# Shaping a helical minibinder against a NIPSNAP domain

A lysine on one β-strand of the target offers a binder two kinds of chemistry: a hydrocarbon stem for nonpolar side chains to lie against and a charged tip for a carboxylate to pair with. The target is a NIPSNAP domain-containing protein from Thalassotalea, and the design is a helical minibinder of 87 residues. All structures and outcomes here are computed predictions, untested by experiment.

Target sequence: MKIQKTIASVILVMLFSLIGHSQAAQQISTIDFIKINNPYSKETLYFYENNWQVLREKAMNKGFIDSFMLIKVPATPQAPFHLMLITTYRNNEQFESREKNFSQLMSGSTGPMLLNNVPPEQFRTMIFNKTSSVVVTSEK

Starting binder sequence: MEEIRREFEELLEEAKAPELRQLMRSAFGALEDALAIELAEAESEERAREIRRSHRRAFEQLLPVFRQFVRSDNAEIDAAEGGGGEA

Computed backbone of the complex, before any changes:
Amino acid sequence: MKIQKTIASVILVMLFSLIGHSQAAQQISTIDFIKINNPYSKETLYFYENNWQVLREKAMNKGFIDSFMLIKVPATPQAPFHLMLITTYRNNEQFESREKNFSQLMSGSTGPMLLNNVPPEQFRTMIFNKTSSVVVTSEK
Amino acid sequence: MEEIRREFEELLEEAKAPELRQLMRSAFGALEDALAIELAEAESEERAREIRRSHRRAFEQLLPVFRQFVRSDNAEIDAAEGGGGEA
């Protein structure tokens, strides 16, 4: 019953945010729930660690996102996902710019780094995603 | 850790959307399951403390993300009910 640390471990979470009173604008987050398709655990983790995470690290360095999390968990019948992928945007303007900003980071790229040439549509399934919406209130 | 769990339970009761409540239970339950598995395999108290810190950090960081979801979903529900509730 030896479990590789990357399968059963909570992966490093990086939090870089500008948290000040005047910068406590309404943040927007996205979360993706990913099921790893058998037998492609290695191909899936390789992809997210070398593409998704690297891209988010670059995005943070450029100020395109506030933070991100890559969380790995064991799947169960009640929670049949292996990964939770979270991206948090500082405000709605940053969120609305996300496609442009990520395209800028990927310009000049020759495509994703893949292990064994297995494409994402084969090695994993996105079970669910969610995005928070802008709350329109007279908040103080 | 007990305070974080209490905050999660309060947030769960605040959530009006049943699908979001189920998602919250699934996500936090998965973290609880991961913690239990890793602690059962820990070879030392030092390793166990590292595991608890790592999971606490994940809980602390995931909680505000779901707070955003709860608030946005509730606002959408309230707006829809408020728009139709006066008929």

At the start, that lysine, target Lys130, touches binder Leu20 and Phe69 and forms a salt bridge with binder Asp73. The binder's helix 2 covers target Phe33, Val73 and Phe81, while helix 3 runs past target Ser29, Ile31 and Ile86. Each trial makes replacements in the best binder so far, called the parent, and is compared with it.

## Trial 1: Leu31→Val/Ser72→Thr

Leu31 in helix 2 rests on target Met84. Ser72 in helix 3 lies against target Ser132 and Ser133, hydrogen bonding to the latter's backbone.

The variant is predicted to bind more tightly and becomes the parent. Val31 only grazes the target, and Thr72 keeps the hydrogen bond. Binder Ala34 and Leu62 now reach target Val73 and Ile71, respectively, while binder Ser26 leaves target Phe81. A shorter residue at 31 may let the helices settle differently, but neither replacement is tested alone.

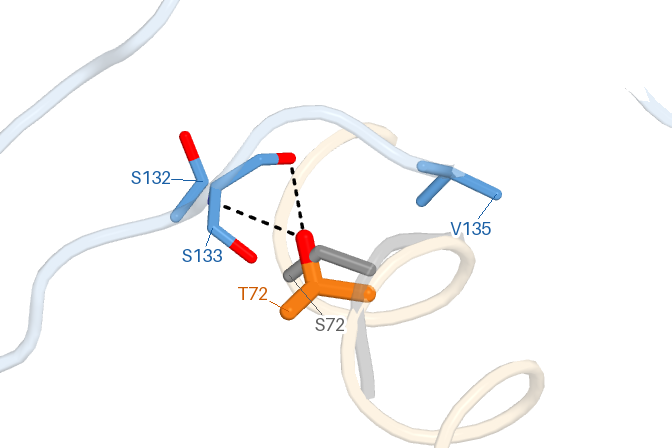
Ser72→Thr beside target Ser132, Ser133 and Val135, with the old side chain gray, the new one orange and target residues blue. These views use one predicted model apiece and draw its polar contacts as dashes; the discussion ignores those that don't recur across predictions.

## Trial 2: Ala30→Leu/Arg57→Tyr/Ala58→Lys

Ala30 in helix 2 sits against target Val73 and Phe81. In helix 3, Arg57 brushes target Met69 and Ala58 meets target Ile71.

This design is predicted to bind much more weakly and cannot be placed reliably on the target. Both alanines face nonpolar surfaces, where longer side chains may not fit.

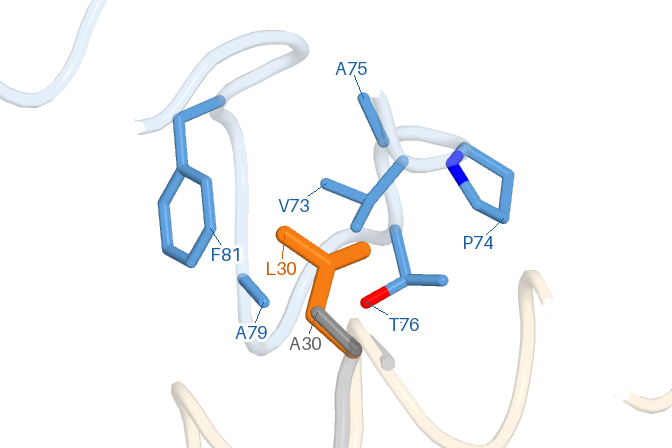
Ala30→Leu, laid onto the parent's pose, near target Val73, Pro74 and Phe81.

## Trial 3: Asp33→Glu/Ala58→Val/Leu62→Ile

Asp33 in helix 2 skims target Pro74 and Thr76. Ala58 and Leu62 in helix 3 share target Ile71, and Leu62 also reaches target Met84.

The combination is predicted to bind far more weakly. Glu33 contacts target Pro74 and Val58 stays on target Ile71, but Ile62 moves to target Met69. Two β-branched residues, bulky near the backbone and one turn apart, may keep the helix from seating well.

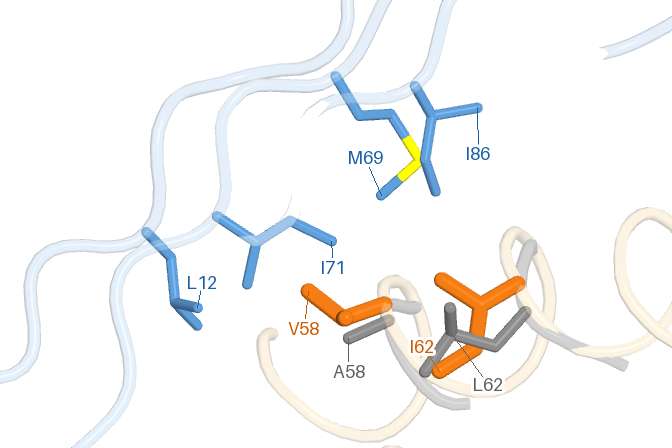
Leu62→Ile/Ala58→Val near target Met69, Ile71 and Ile86, with the parent laid onto the new pose.

## Trial 4: Asp33→Phe/Arg57→Leu/Gln68→Val

Binder Asp33 and Arg57 make only glancing contacts. Gln68 in helix 3 lies against target Gln27 and hydrogen bonds to target Ser132 and to both the backbone and side chain of target Ser29.

The variant is predicted to bind more weakly. Phe33 covers target Pro74 and Thr76, Leu57 grazes target Val13, and Val68 touches target Ser132. Valine's side chain cannot form hydrogen bonds, and their loss plausibly outweighs the added packing.

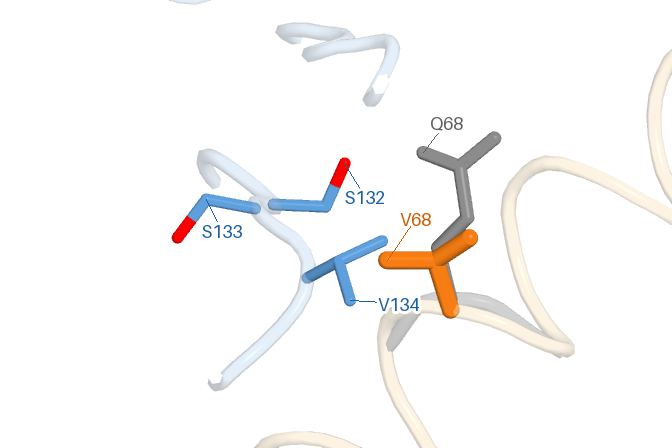
Gln68→Val near target Ser132, Ser133 and Val134, with the parent laid onto the new pose.

## Trial 5: Ala58→Val/Leu62→Lys

Binder Ala58 and Leu62 cover the nonpolar patch formed by target Ile71 and Met84.

With both replaced, the binder is predicted to bind much more weakly, and its position is uncertain. Burying lysine's charge in this patch is a likely cost, though Val58 may contribute.

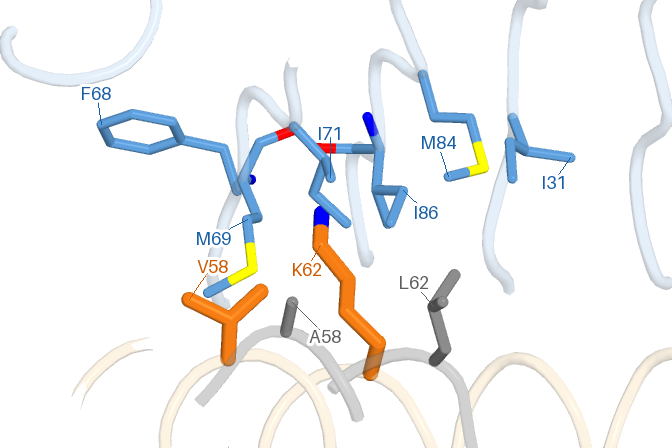
Leu62→Lys/Ala58→Val, laid onto the parent's pose, near target Ile71, Met84 and Ile86.

## Trial 6: Ala27→Met/Phe69→Ser

Ala27 in helix 2 lightly touches target Phe33, Phe81 and Met84. Phe69 in helix 3 spreads across target Ile31, Lys130, Thr131 and Ser132.

This variant is predicted to bind far more weakly, with no dependable placement. Serine probably leaves the ring's space empty, while methionine may crowd the other helix's contact surface.

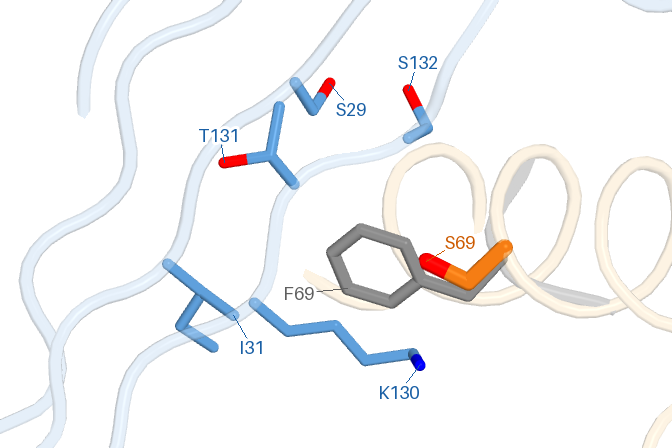
Phe69→Ser, laid onto the parent's pose, near target Ile31, Lys130 and Ser132.

## Trial 7: Phe69→Leu/Ala75→Gly

Binder Phe69 spans the target strands carrying Ile31 and Lys130. Farther along helix 3, Ala75 touches target Val135.

The design is predicted to bind much more weakly, and its contacts cannot be trusted. Leucine is nonpolar but may be a poor substitute for a flat ring. Glycine could also loosen the helix.

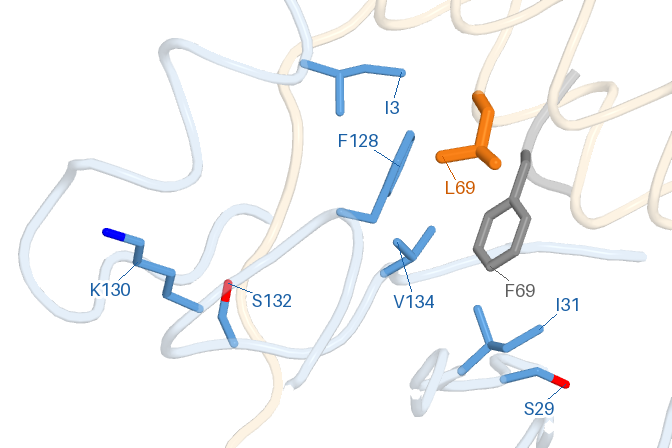
Phe69→Leu near target Ile31, Phe128 and Lys130.

## Trial 8: Leu20→Ile/Leu23→Phe/Asp33→Glu

Along helix 2, Leu20 leans on target Lys130, Leu23 meets target Phe33 and Phe128, and Asp33 skims target Pro74 and Thr76.

The resulting binder is predicted to bind far more weakly and has no clear bound arrangement. Reshaping the two leucines may spoil their fit, although an effect of Glu33 cannot be excluded.

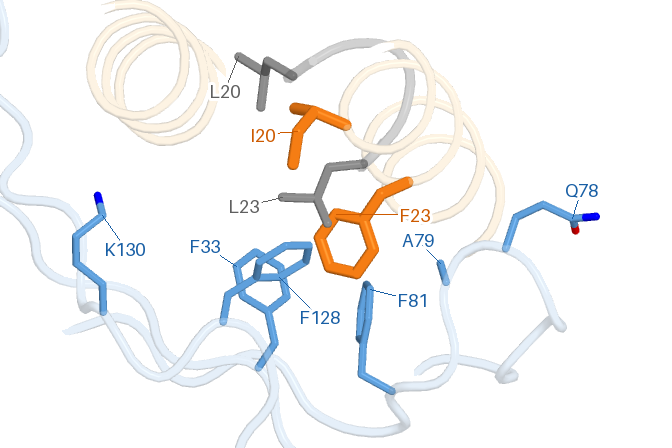
Leu23→Phe/Leu20→Ile near target Phe33, Phe128 and Lys130.

## Trial 9: Leu62→Phe/Arg71→Asn

Binder Leu62 contacts target Ile71 and Met84, while Arg71, also in helix 3, just reaches target Val135.

The variant is predicted to bind about as tightly as the parent, which is retained. Phe62 lies on target Met84 and Ile86, and Asn71 remains a marginal contact. Position 62 appears to have room for a larger nonpolar side chain.

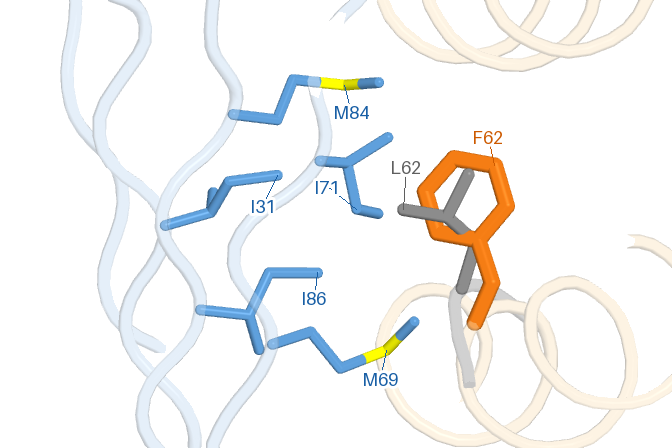
Leu62→Phe among target Ile71, Met84 and Ile86.

## Trial 10: Leu23→Ile/Ala30→Leu

Binder Leu23 touches target Phe33 and Phe128, and binder Ala30 faces target Val73 and Phe81.

This design is predicted to bind much more weakly, without a reliable position on the target. It shares Leu30 with trial 2, which suggests crowding at that position without isolating it.

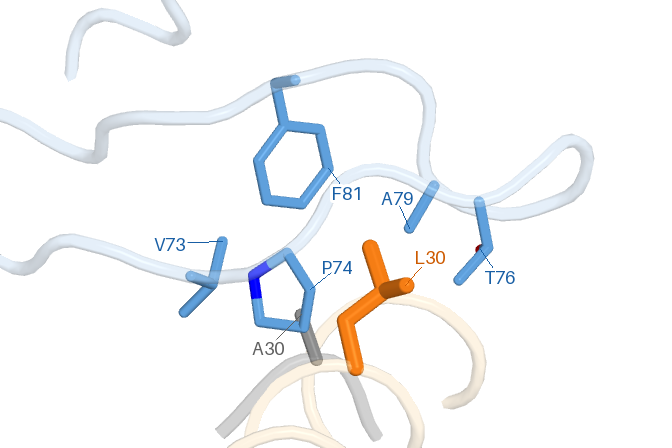
Ala30→Leu, laid onto the parent's pose, beside target Val73, Ala79 and Phe81.

## Trial 11: Ser26→Ala/Leu35→Tyr/Pro64→Lys

Ser26 in helix 2 hydrogen bonds to the backbone of target Gln78. Neither Leu35 in helix 2 nor Pro64 in helix 3 touches the target consistently.

The variant is predicted to bind more tightly and becomes the parent. Ala26 nestles against target Ala79 and Phe81, while Tyr35 makes no lasting contact. Lys64 forms a hydrogen bond with target Gln27 and a salt bridge with target Asp66, and binder Gln61 and Val65 gain contact with target Ile86.

Alanine may suit the nonpolar loop residues better than serine. Removing proline, which lacks a backbone NH, may also steady helix 3. The three contributions cannot be separated.

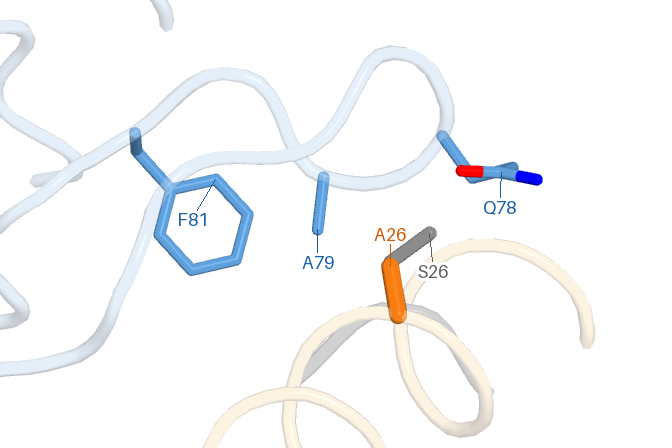
Ser26→Ala beside target Gln78, Ala79 and Phe81.

## Trial 12: Glu13→Arg/Ile51→Val

Glu13 in helix 1 and Ile51 in helix 3 have no persistent target contacts.

The variant is predicted to bind much as the parent does and is not carried forward. Both new residues also stay off the interface, which probably explains why even a charge reversal matters little.

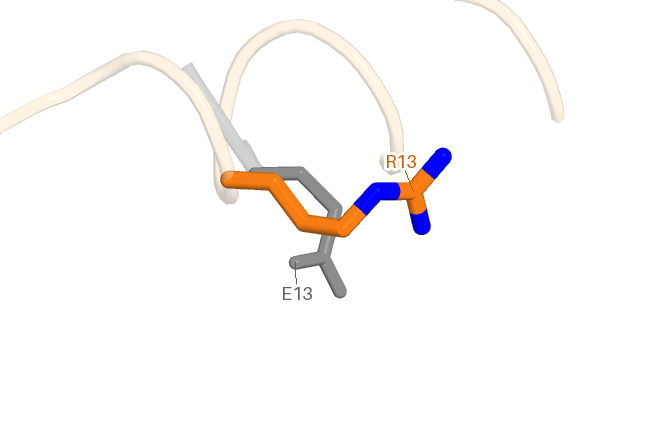
Glu13→Arg, with no target residue close enough to be drawn.

## Trial 13: Ala30→Thr/Lys64→Glu/Phe69→Leu

Binder Ala30 meets target Val73 and Phe81, Lys64 pairs with target Gln27 and Asp66, and Phe69 covers target Ile31 and Lys130 through Ser132.

This combination is predicted to bind far more weakly, and its placement is unresolved. Threonine adds polar bulk, glutamate may repel target Asp66, and leucine removes the ring, so any of them could be responsible.

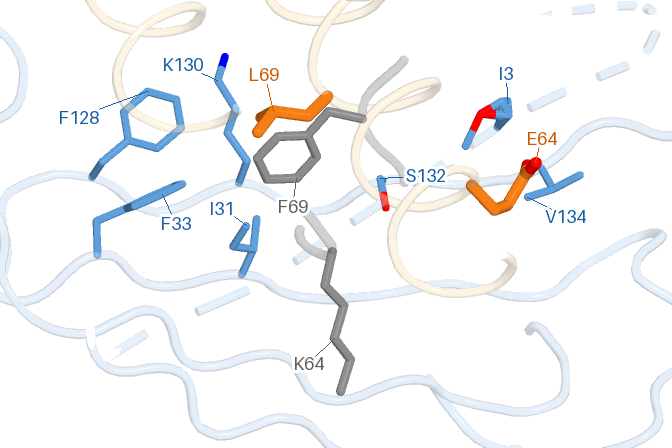
Phe69→Leu/Lys64→Glu with target Ile31, Phe33, Phe128 and Lys130.

## Trial 14: Leu23→Ile/Lys64→Tyr

Binder Leu23 rests on target Phe33 and Phe128, while binder Lys64 makes polar contacts with target Gln27 and Asp66.

The variant is predicted to bind about equally well, so the parent stays. Ile23 keeps both aromatic partners, and Tyr64 keeps the hydrogen bond to target Gln27 without the salt bridge. That bridge therefore seems dispensable, and the tolerance of Ile23 points further toward Leu30 as the difficulty in trial 10.

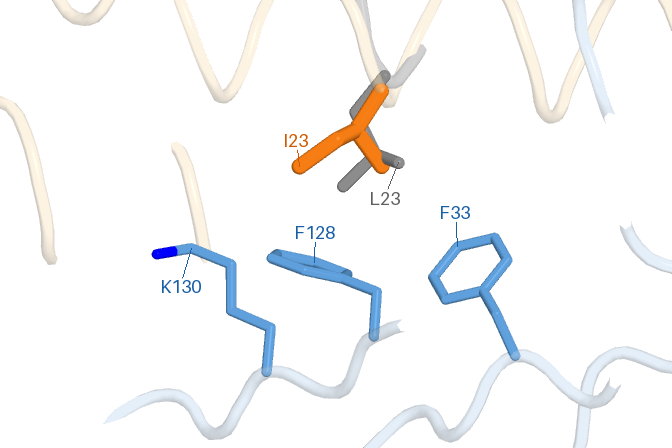
Leu23→Ile beside target Phe33, Phe128 and Lys130.

## Trial 15: Ala40→Lys/Phe69→Met/Thr72→Gln

Ala40 in helix 2 lies off the interface. Binder Phe69 covers target Ile31 and Lys130 through Ser132, and Thr72 hydrogen bonds to the backbone of target Ser133.

The design is predicted to bind much more weakly. Yet Met69 keeps the same partners, Gln72 keeps the hydrogen bond and adds packing, and Lys40 stays clear. Binder Arg71 and Ala75 do lose target Val135. The contacts explain little of so large a drop, though flexible methionine may fill the site less well than a rigid ring.

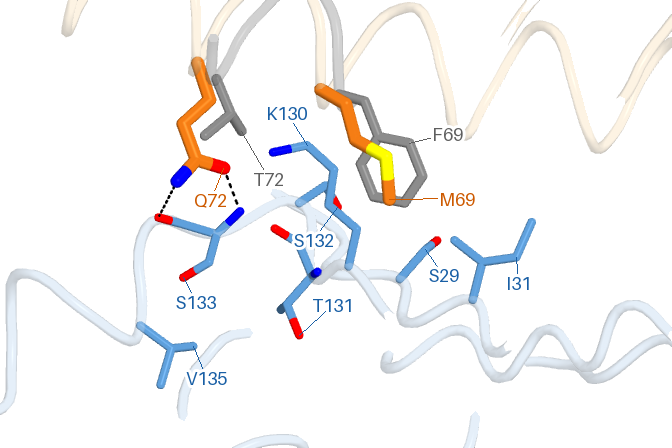
Phe69→Met/Thr72→Gln near target Ile31, Lys130, Ser133 and Val135.

## Trial 16: Gln61→Met/Gly85→Pro

Gln61 in helix 3 lies across target Met69 and Ile86. Gly85, in the binder's tail, has no regular target partner.

Predicted binding is essentially unchanged, and the parent is kept. Met61 touches the same residues and Pro85 remains free, while binder Lys64 shifts its hydrogen bond from target Gln27 to Ser67. Position 61 may depend more on side-chain length than on an amide tip.

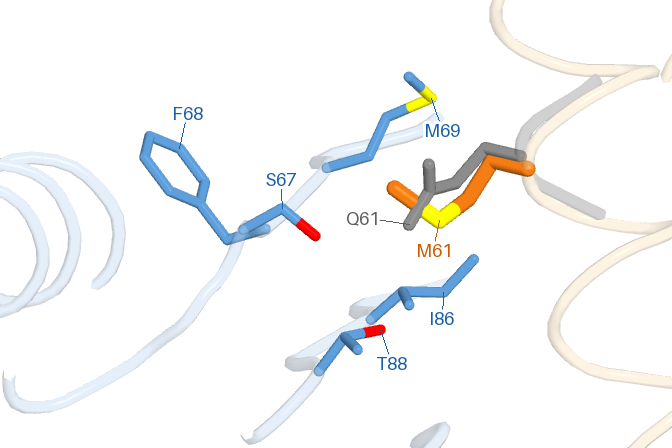
Gln61→Met near target Met69, Ile86 and Thr88.

## Trial 17: Ala30→Pro/Ala58→Thr/Ala75→Gly

Binder Ala30 touches target Val73 and Phe81, Ala58 touches target Ile71, and Ala75 touches target Val135.

Without these alanines, the binder is predicted to bind far more weakly. Pro30 loses target Phe81 and Gly75 loses target Val135. Thr58 holds target Ile71, but binder Leu62 slips off it. Proline and glycine both tend to destabilize helices, which may compound the lost packing.

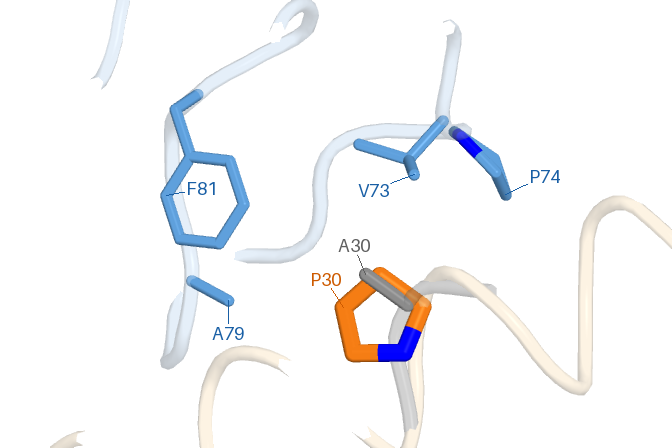
Ala30→Pro beside target Val73, Pro74 and Phe81.

## Trial 18: Ala30→Val/Ala58→Trp/Lys64→Asn

Binder Ala30 sits on target Val73 and Phe81, and Ala58 on target Ile71. Binder Lys64 reaches target Gln27 and Asp66.

The variant is predicted to bind much more weakly, and it shifts on the target. Val30 retains only target Val73, Trp58 finds no stable partner, and Asn64 bonds only to target Gln27. Binder Ile37, Gln61 and Leu62 also lose contacts. Added bulk at the alanine positions probably displaces the helices.

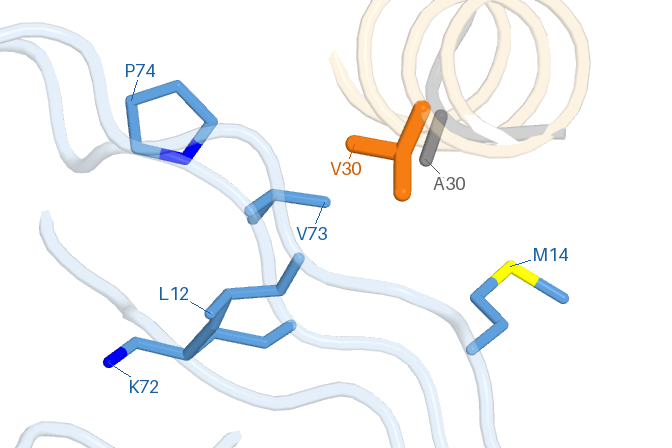
Ala30→Val near target Lys72, Val73 and Pro74, with the parent laid onto the new pose.

## The design with Ser26→Ala/Leu31→Val/Leu35→Tyr/Pro64→Lys/Ser72→Thr

The best design comes from trial 11 and includes the replacements of trial 1. It is predicted to bind much more tightly than the starting binder, and its interface is modelled with confidence.

Final binder sequence: MEEIRREFEELLEEAKAPELRQLMRAAFGAVEDAYAIELAEAESEERAREIRRSHRRAFEQLLKVFRQFVRTDNAEIDAAEGGGGEA

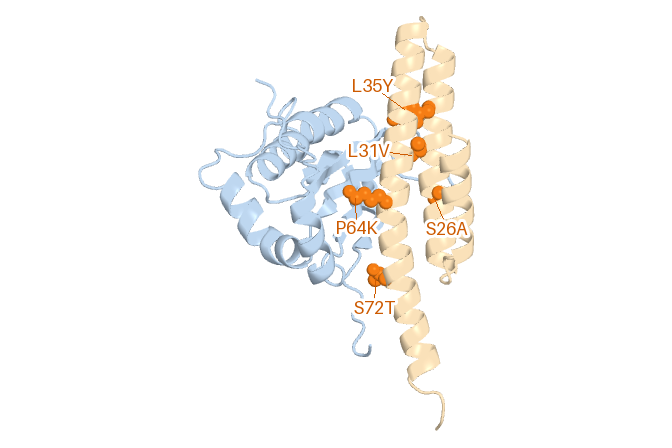
The final complex, with the target pale blue, the binder pale orange and side chains that differ from the start as orange spheres.

## What this target wants from a binder

The predictions favor two helices lying close against the target's strands and neighbouring loops, although every preference is inferred from grouped replacements. Alanine suits binder positions 30 and 58, facing target Val73, Phe81 and Ile71, and also fits at 26. Larger nonpolar residues fill the spaces nearby: leucine or isoleucine at 23 against target Phe33 and Phe128, and leucine or phenylalanine at 62 against target Met84. Phenylalanine is favored at 69, over target Ile31 and Lys130, since every variant lacking it is predicted to bind much more weakly.

Polar residues complete the modelled interface. Binder Gln68 hydrogen bonds to target Ser29 and Ser132, Thr72 bonds to the backbone of target Ser133, and Asp73 pairs with target Lys130. Binder position 61 accepts glutamine or methionine, and 64 accepts lysine or tyrosine. The predictions argue against added bulk at 30 or 58, lysine or β-branching at 62, removing the hydrogen-bonding group at 68 or the ring at 69, and placing proline or glycine in the contacting helices.